# Nanobody design against a Microvirga DUF6894 protein

The site on this DUF6894 domain-containing protein from Microvirga posed a mixed chemical problem: hydrophobic strand residues lay among arginines, lysines, hydroxyls and exposed backbone, so a nanobody had to cover a greasy surface while satisfying its polar neighbours. Structures and binding outcomes alike were computed, and nothing was measured.

Target sequence: MAHCYFDVLNGKQVMRDDEGSEFDSLDTAVQGVARSAAEIGTDRLAKSDTSHVVIVVRDEQDQRACTVTASMKIDWHDQSPQTYHLWSA

Starting nanobody: QVQLQESGGGLVQAGGSLRLSCAASGTISNILQTGWYRQAPGKEREFVATISNDDIIEYADSVKGRFTISRDNAKNTVYLQMNSLKPEDTAVYYCAVHMLGADPSGGLEDYWGQGTQVTVSS

Structure prediction before any mutation:
Amino acid sequence: MAHCYFDVLNGKQVMRDDEGSEFDSLDTAVQGVARSAAEIGTDRLAKSDTSHVVIVVRDEQDQRACTVTASMKIDWHDQSPQTYHLWSA
Amino acid sequence: QVQLQESGGGLVQAGGSLRLSCAASGTISNILQTGWYRQAPGKEREFVATISNDDIIEYADSVKGRFTISRDNAKNTVYLQMNSLKPEDTAVYYCAVHMLGADPSGGLEDYWGQGTQVTVSS
């Protein structure tokens, strides 16, 4: 059993986890967090062209065990007038 | 430790432009994201724009198309170009960085500048 804490950066805000959760192991917690980061990132990308999600896993000793990053973006590459305003910036 | 220096605020007429700067110094290698937030008197601080270390950019809906965030890595400076300013953009603008702490204990940290006043007159 491992008690882990998850700090989330989801583009707009940082949320620190002061309560934590119990898992069978640290590896199980990290696998779940990796899935969650990807799901959050996908949901945000569905609402905009970009997403950046970072989840930091801390152990009971307040040590960072891993950092999971999910970064996604849509890069438009066409000849439309909308693309030209980005080009001129 | 990270130190942030904001500049570029001021008084401008509606429809005008300002460019805010946020220069970062100190232990900057662990920065994950830099952003601009604003707080008008009597209101909660609100998100304006962010840029990640991977160049992922996000804007609040209220500023899309008018504000542009960018970064100059050689100067460790993030900019907010504010065009077509409106009186409702009047606020103190804060630069913030979100980063991993230099010490492996403690997880995510954030550091905030002191703020720069932007006042847009009608």

Numbering is sequential along each chain, not by an antibody scheme. Residues belong to the nanobody unless marked as the target's.

1. Isoleucine 57 went to tyrosine, proline 104 to serine and leucine 108 to glycine. The first two had made backbone hydrogen bonds to target Thr50 and Arg64, while Leu108 covered target Asp7, Val8, Leu9, Val14 and Val56. Computed binding fell sharply. No reliable pose emerged, plausibly because glycine left that largely hydrophobic patch bare.

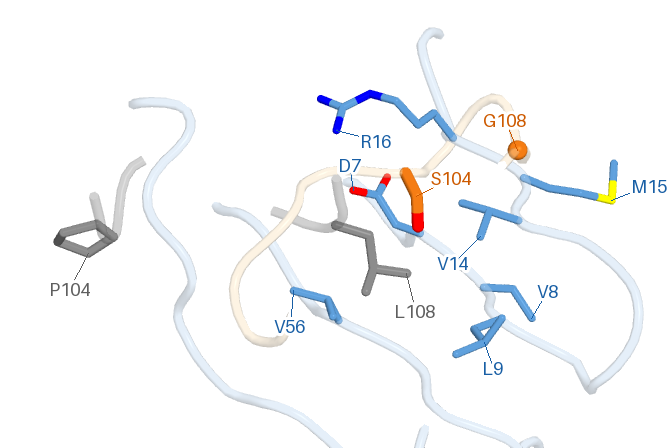
Leucine 108 to glycine and proline 104 to serine, overlaid on the earlier pose, with old side chains gray, new ones orange and target residues, including Leu9 and Val14, blue. Only one of the repeated predictions is pictured each time, with dashes for its possible hydrogen bonds; the discussion ignores those that don't recur across predictions.

2. This variant changed leucine 100 to tyrosine and serine 105 to glycine. Leu100 had rested against target Arg64, and Ser105 had grazed target Asp62 and Gln63. The pair was predicted to be harmless and was not kept. Tyr100 additionally reached target Val56 and Thr67, without evident benefit.

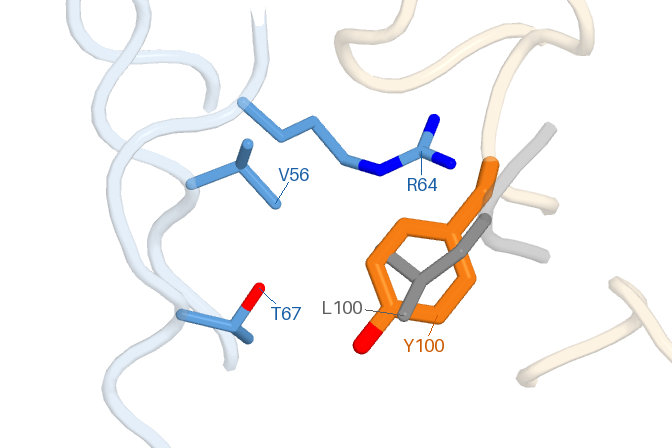
Leucine 100 to tyrosine beside target Val56, Arg64 and Thr67.

3. Glycine 101 went to phenylalanine, serine 105 to asparagine and leucine 108 to methionine. The Gly101 backbone had bonded to target Arg64, Ser105 was peripheral, and Leu108 occupied the hydrophobic patch. A weaker binder was expected. Its placement was uncertain; added bulk or a more flexible side chain on the patch could have been responsible.

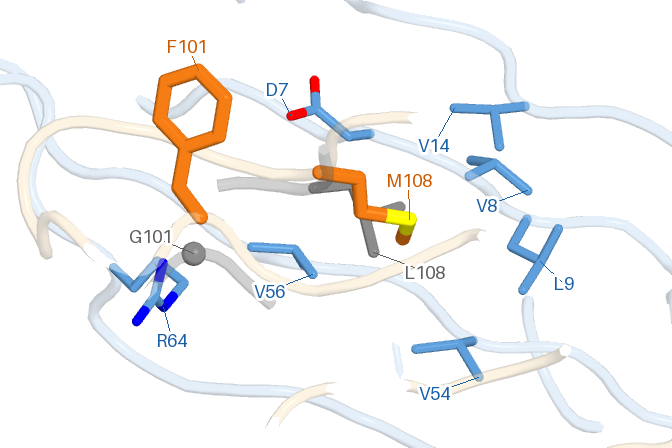
Leucine 108 to methionine and glycine 101 to phenylalanine near target Leu9, Val14 and Arg64.

4. The mutations were glutamine 33 to phenylalanine and aspartate 54 to serine. Gln33 had touched target Leu9 and bonded to the backbone of target Gly11, and Asp54 had bonded to target Ser71. Computed binding went down. No dependable pose was found, though phenylalanine could not have replaced glutamine's side-chain hydrogen bond.

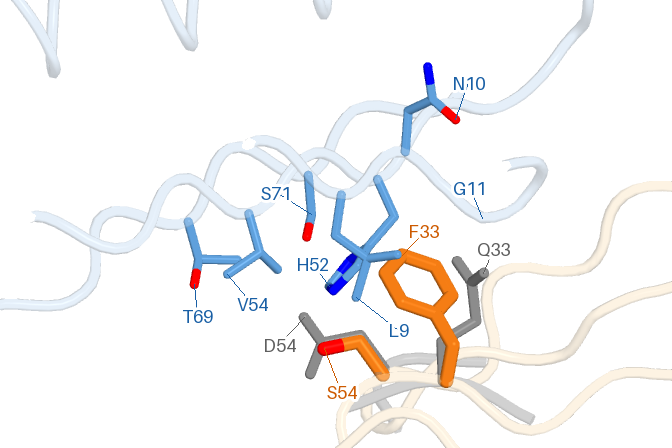
Glutamine 33 to phenylalanine and aspartate 54 to serine near target Leu9, Gly11 and Ser71.

5. Asparagine 53 went to tyrosine, glutamate 58 to leucine and proline 104 to glutamine. Asn53 had brushed target His52, Glu58 had formed a salt bridge with target Arg44, and Pro104 had paired backbones with target Arg64. Predicted binding hardly moved, so the working design stood. The backbone pairing survived, Leu58 met target Gly11 and Thr50, and the nanobody's Thr50 bonded to target Gly11, perhaps offsetting the lost bridge.

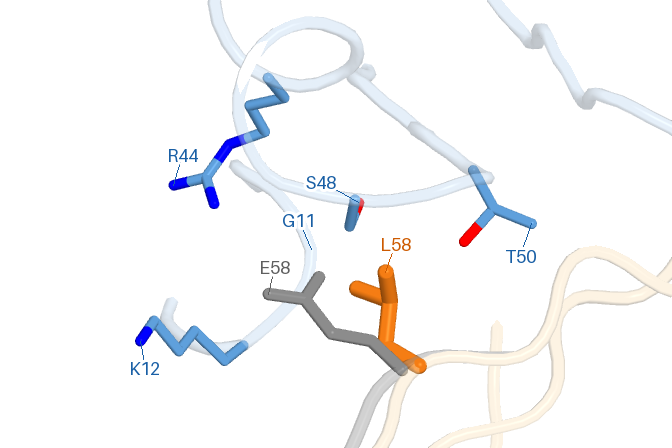
Glutamate 58 to leucine among target Gly11, Arg44 and Thr50.

6. This variant combined glutamine 33 to threonine with threonine 50 to asparagine. Gln33 had hydrogen-bonded to the backbone of target Gly11, which Thr50 only skimmed. The pair was predicted to be helpful and entered the working design. Asn50 took over the bond while Thr33 made little contact, suggesting that this backbone could be served from either position.

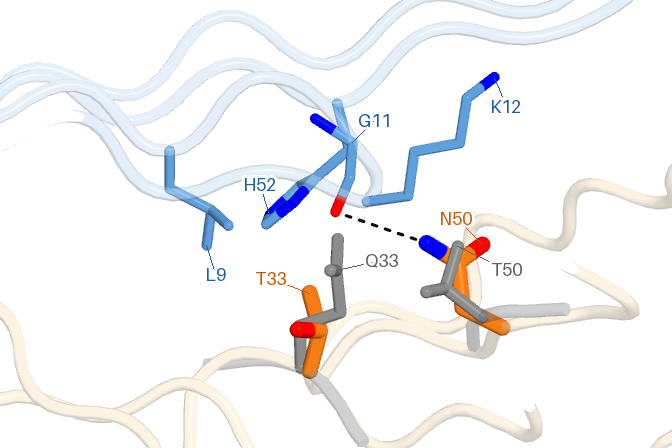
Glutamine 33 to threonine and threonine 50 to asparagine around target Leu9, Gly11 and Lys12.

7. Leucine 100 went to asparagine, glycine 107 to alanine and leucine 108 to methionine. The leucines had lain against target Arg64 and the hydrophobic patch, respectively, with Gly107 brushing nearby charged target residues. The result was a predicted loss. The pose was unresolved, and the recurrence of Met108 cast suspicion on it without isolating it.

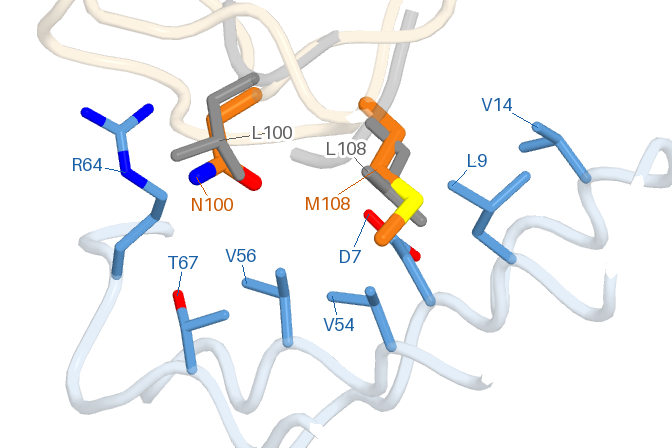
Leucine 108 to methionine and leucine 100 to asparagine near target Leu9, Val56 and Arg64.

8. The mutations were leucine 32 to tyrosine, aspartate 54 to glutamate and glutamate 58 to aspartate. Leu32 had contacted target Leu9 and Val54, Asp54 had bonded to target Ser71, and Glu58 had bridged to target Lys12 and Arg44. The variant was predicted to bind more weakly. Without a trustworthy pose, crowding by tyrosine and the shorter reach of Asp58 remained only possibilities.

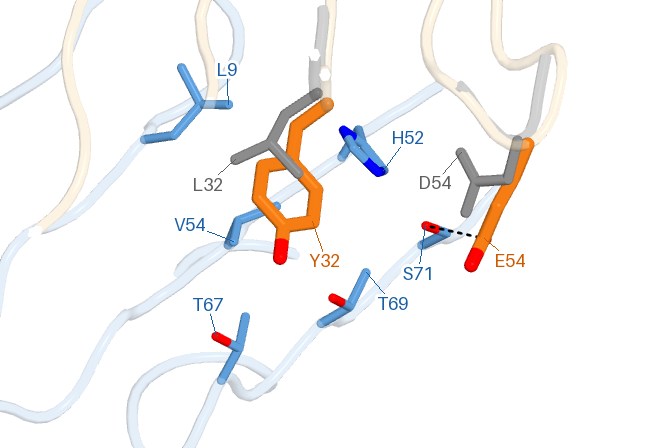
Leucine 32 to tyrosine and aspartate 54 to glutamate near target Leu9, Val54 and Ser71.

9. Isoleucine 28 went to threonine and leucine 100 to glutamate. Ile28 had lacked any consistent contact, whereas Leu100 leaned on target Arg64. Computed binding went up, and both mutations were kept. Glu100 formed a salt bridge with that arginine, hydrogen-bonded to target Thr67 and touched target Val56, while Gly106 paired backbones with target Asp62. Charge complementarity was the likeliest explanation, although Glu100 was not tested alone.

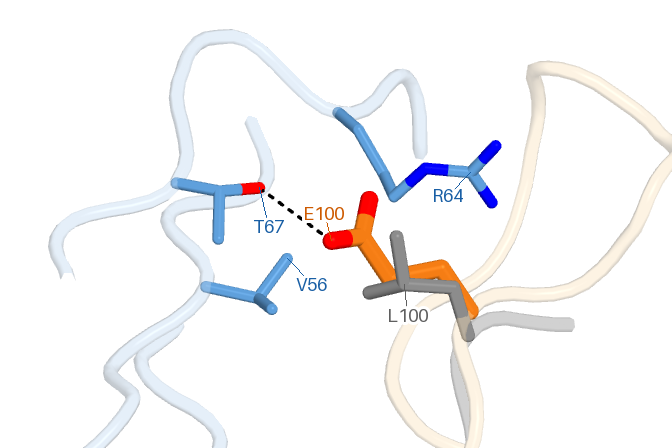
Leucine 100 to glutamate beside target Val56, Arg64 and Thr67.

10. This variant changed asparagine 50 to threonine, isoleucine 56 to leucine and histidine 98 to phenylalanine. Asn50 had bonded to target Gly11; Ile56 had spanned target Thr50, Ser51, His52, Ser71 and Lys73; and His98 had covered target Leu9 and Val14. Predicted to bind more tightly, it became the working design. Phe98 added target Lys12 and Gln13, Thr50 settled against that lysine, and Leu56 lost only target Ser51. Broader nonpolar coverage may have contributed.

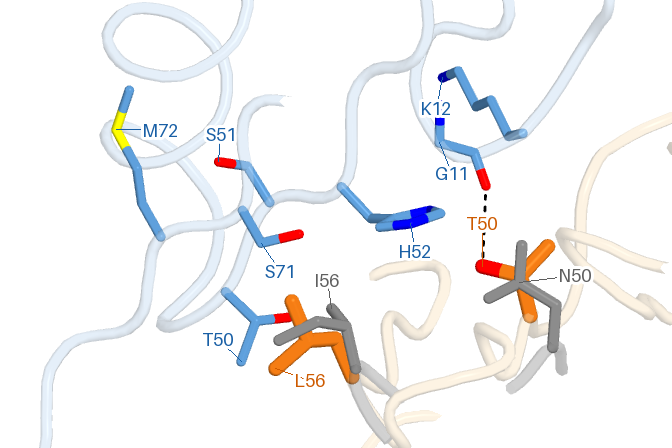
Isoleucine 56 to leucine and asparagine 50 to threonine near target Lys12, His52 and Ser71.

11. Aspartate 54 went to leucine, leucine 56 to isoleucine and glycine 106 to serine. Asp54 had bonded to target Ser71, which Leu56 also covered, and the Gly106 backbone had bonded to target Asp62 and Arg64. The predicted loss was large. Bonds to target Ser71 and Asp62 disappeared, Ile56 held only target His52 and Lys73, and Tyr37, Thr50 and Phe98 lost contacts with target Lys12, suggesting a wider shift.

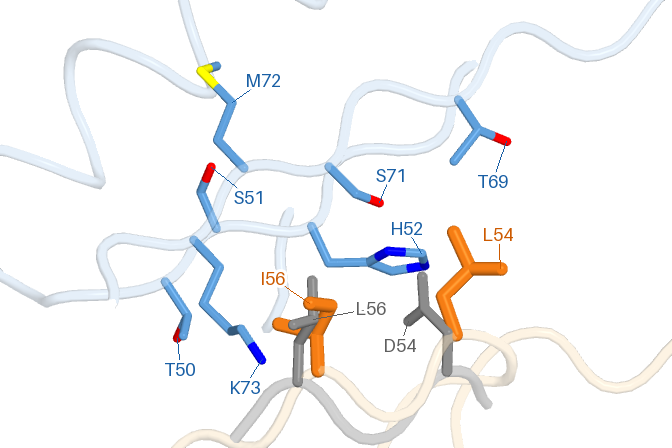
Leucine 56 to isoleucine and aspartate 54 to leucine beside target His52, Ser71 and Lys73.

12. The mutations were leucine 32 to phenylalanine and serine 52 to tyrosine. Leu32 had touched target Leu9 and Val54, and Ser52 had met target His52. Together they were predicted to be harmful. The rings added target Thr67 and Gly11, respectively, but Leu56 lost target His52 and Ser71, and Thr50 lost target Lys12. The extra bulk probably displaced neighbouring contacts.

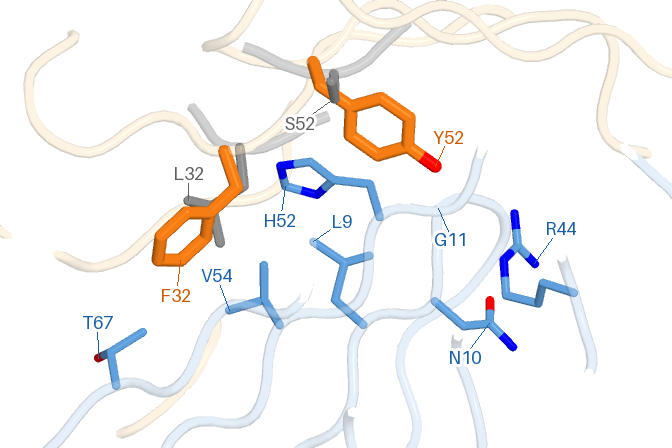
Leucine 32 to phenylalanine and serine 52 to tyrosine near target Leu9, His52 and Val54.

13. Aspartate 54 went to glutamate, glycine 101 to alanine and aspartate 110 to glutamate. The first two had hydrogen-bonded to target Ser71 and Arg64, and Asp110 had formed a salt bridge with target Arg16. A predicted gain made this the working design. Both hydrogen bonds persisted and Glu110 had no steady partner, so the contacts did not explain the result.

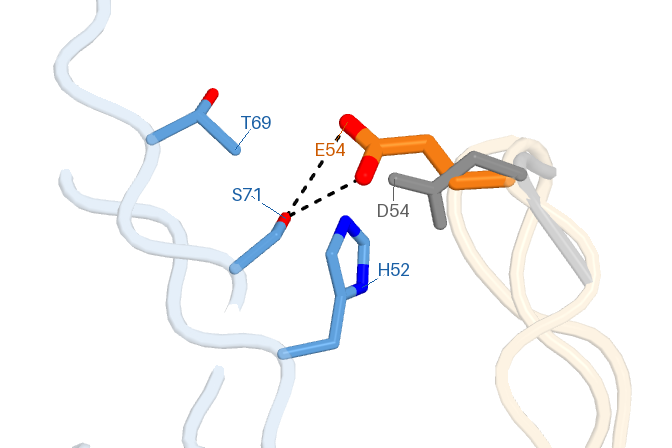
Aspartate 54 to glutamate beside target His52, Thr69 and Ser71.

14. This variant changed isoleucine 57 to alanine and alanine 102 to proline. Ile57 had bonded to target Thr50, and Ala102 had grazed target Arg64. Computed binding stayed about level, and neither mutation was kept. Ala57 retained the bond, presumably because it ran through the backbone. Elsewhere, the nanobody's Thr50 bonded to target Gly11, and Phe98 lost target Gln13.

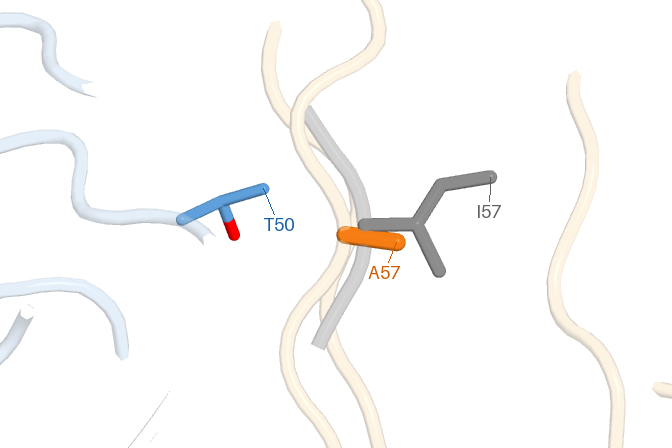
Isoleucine 57 to alanine beside target Thr50.

15. Glutamate 54 went to tyrosine, isoleucine 57 to threonine and glutamate 58 to asparagine. Their partners had been target Ser71, Thr50 and Arg44, respectively. The variant was expected to be a much weaker binder. Thr57 kept the backbone bond, but Tyr54 lay against target His52 and Asn58 bonded to target Ser48 instead. Losing the serine hydrogen bond and the salt bridge together was a plausible cause.

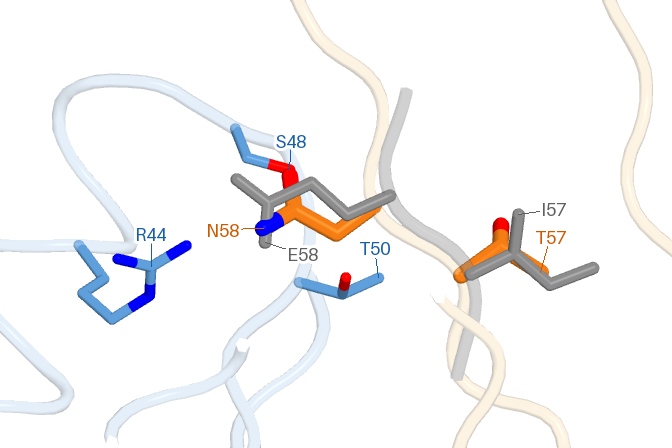
Glutamate 58 to asparagine and isoleucine 57 to threonine near target Arg44, Ser48 and Thr50.

16. The mutations were leucine 56 to phenylalanine and serine 105 to asparagine. Leu56 had covered target Thr50, His52, Ser71 and Lys73, while Ser105 skimmed target Asp62 and Gln63. Computed binding dropped. Asn105 stayed peripheral, Phe56 held only target His52 and Ser71, and Glu54 lost its hydrogen bond. Leu32 and Glu100 also lost some packing, hinting that the ring fitted poorly.

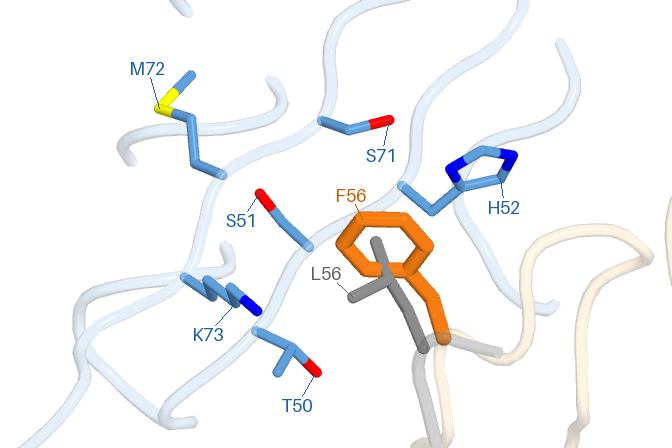
Leucine 56 to phenylalanine among target Thr50, His52, Ser71 and Lys73.

17. Glycine 107 went to leucine and leucine 108 to asparagine. Gly107 had made only glancing contacts, whereas Leu108 covered the hydrophobic patch and bonded through its backbone to target Asp7 and Arg16. The pair was predicted to be very harmful. No credible pose remained, possibly because a polar amide faced the patch or Leu107 distorted the loop.

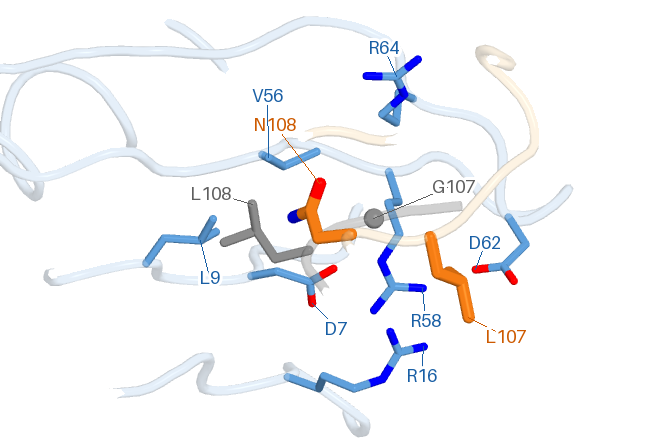
Leucine 108 to asparagine and glycine 107 to leucine near target Asp7, Leu9, Arg16 and Val56.

The best design was variant 13, which also inherited mutations from variants 6, 9 and 10, with position 50 restored to threonine. It was predicted to bind far more tightly than the start, with moderate confidence in the modelled interface.

Final nanobody: QVQLQESGGGLVQAGGSLRLSCAASGTTSNILTTGWYRQAPGKEREFVATISNEDLIEYADSVKGRFTISRDNAKNTVYLQMNSLKPEDTAVYYCAVFMEAADPSGGLEEYWGQGTQVTVSS

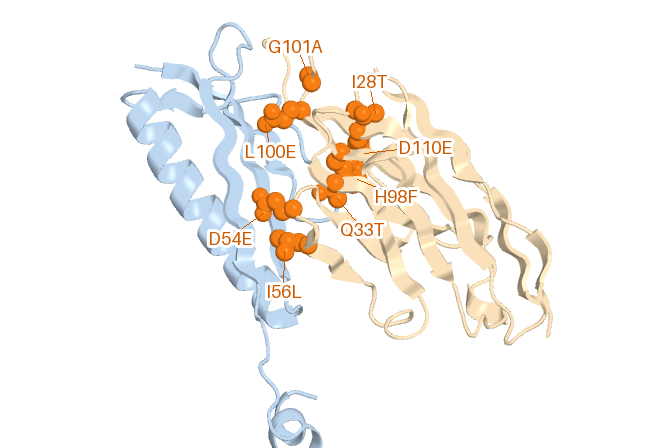
The final complex, with the target pale blue, the nanobody pale orange and side chains that differ from the start as orange spheres.

The predictions favored nonpolar side chains around target Leu9, supplied by Leu32, Phe98 and Leu108, and an aliphatic residue at 56 across target His52 and Ser71. Among polar contacts, they favored an acid at 54 for target Ser71, glutamate at 100 near target Arg64 and Thr67, and CDR3 backbone bonds to that arginine. Glu58 paired with target Arg44, although leucine was tolerated there in one combination. Changes to avoid, all judged alongside other mutations, were replacing Leu108, removing the acid at 54, enlarging Gly107, and placing aromatic rings at 32, 33, 52, 56 or 101.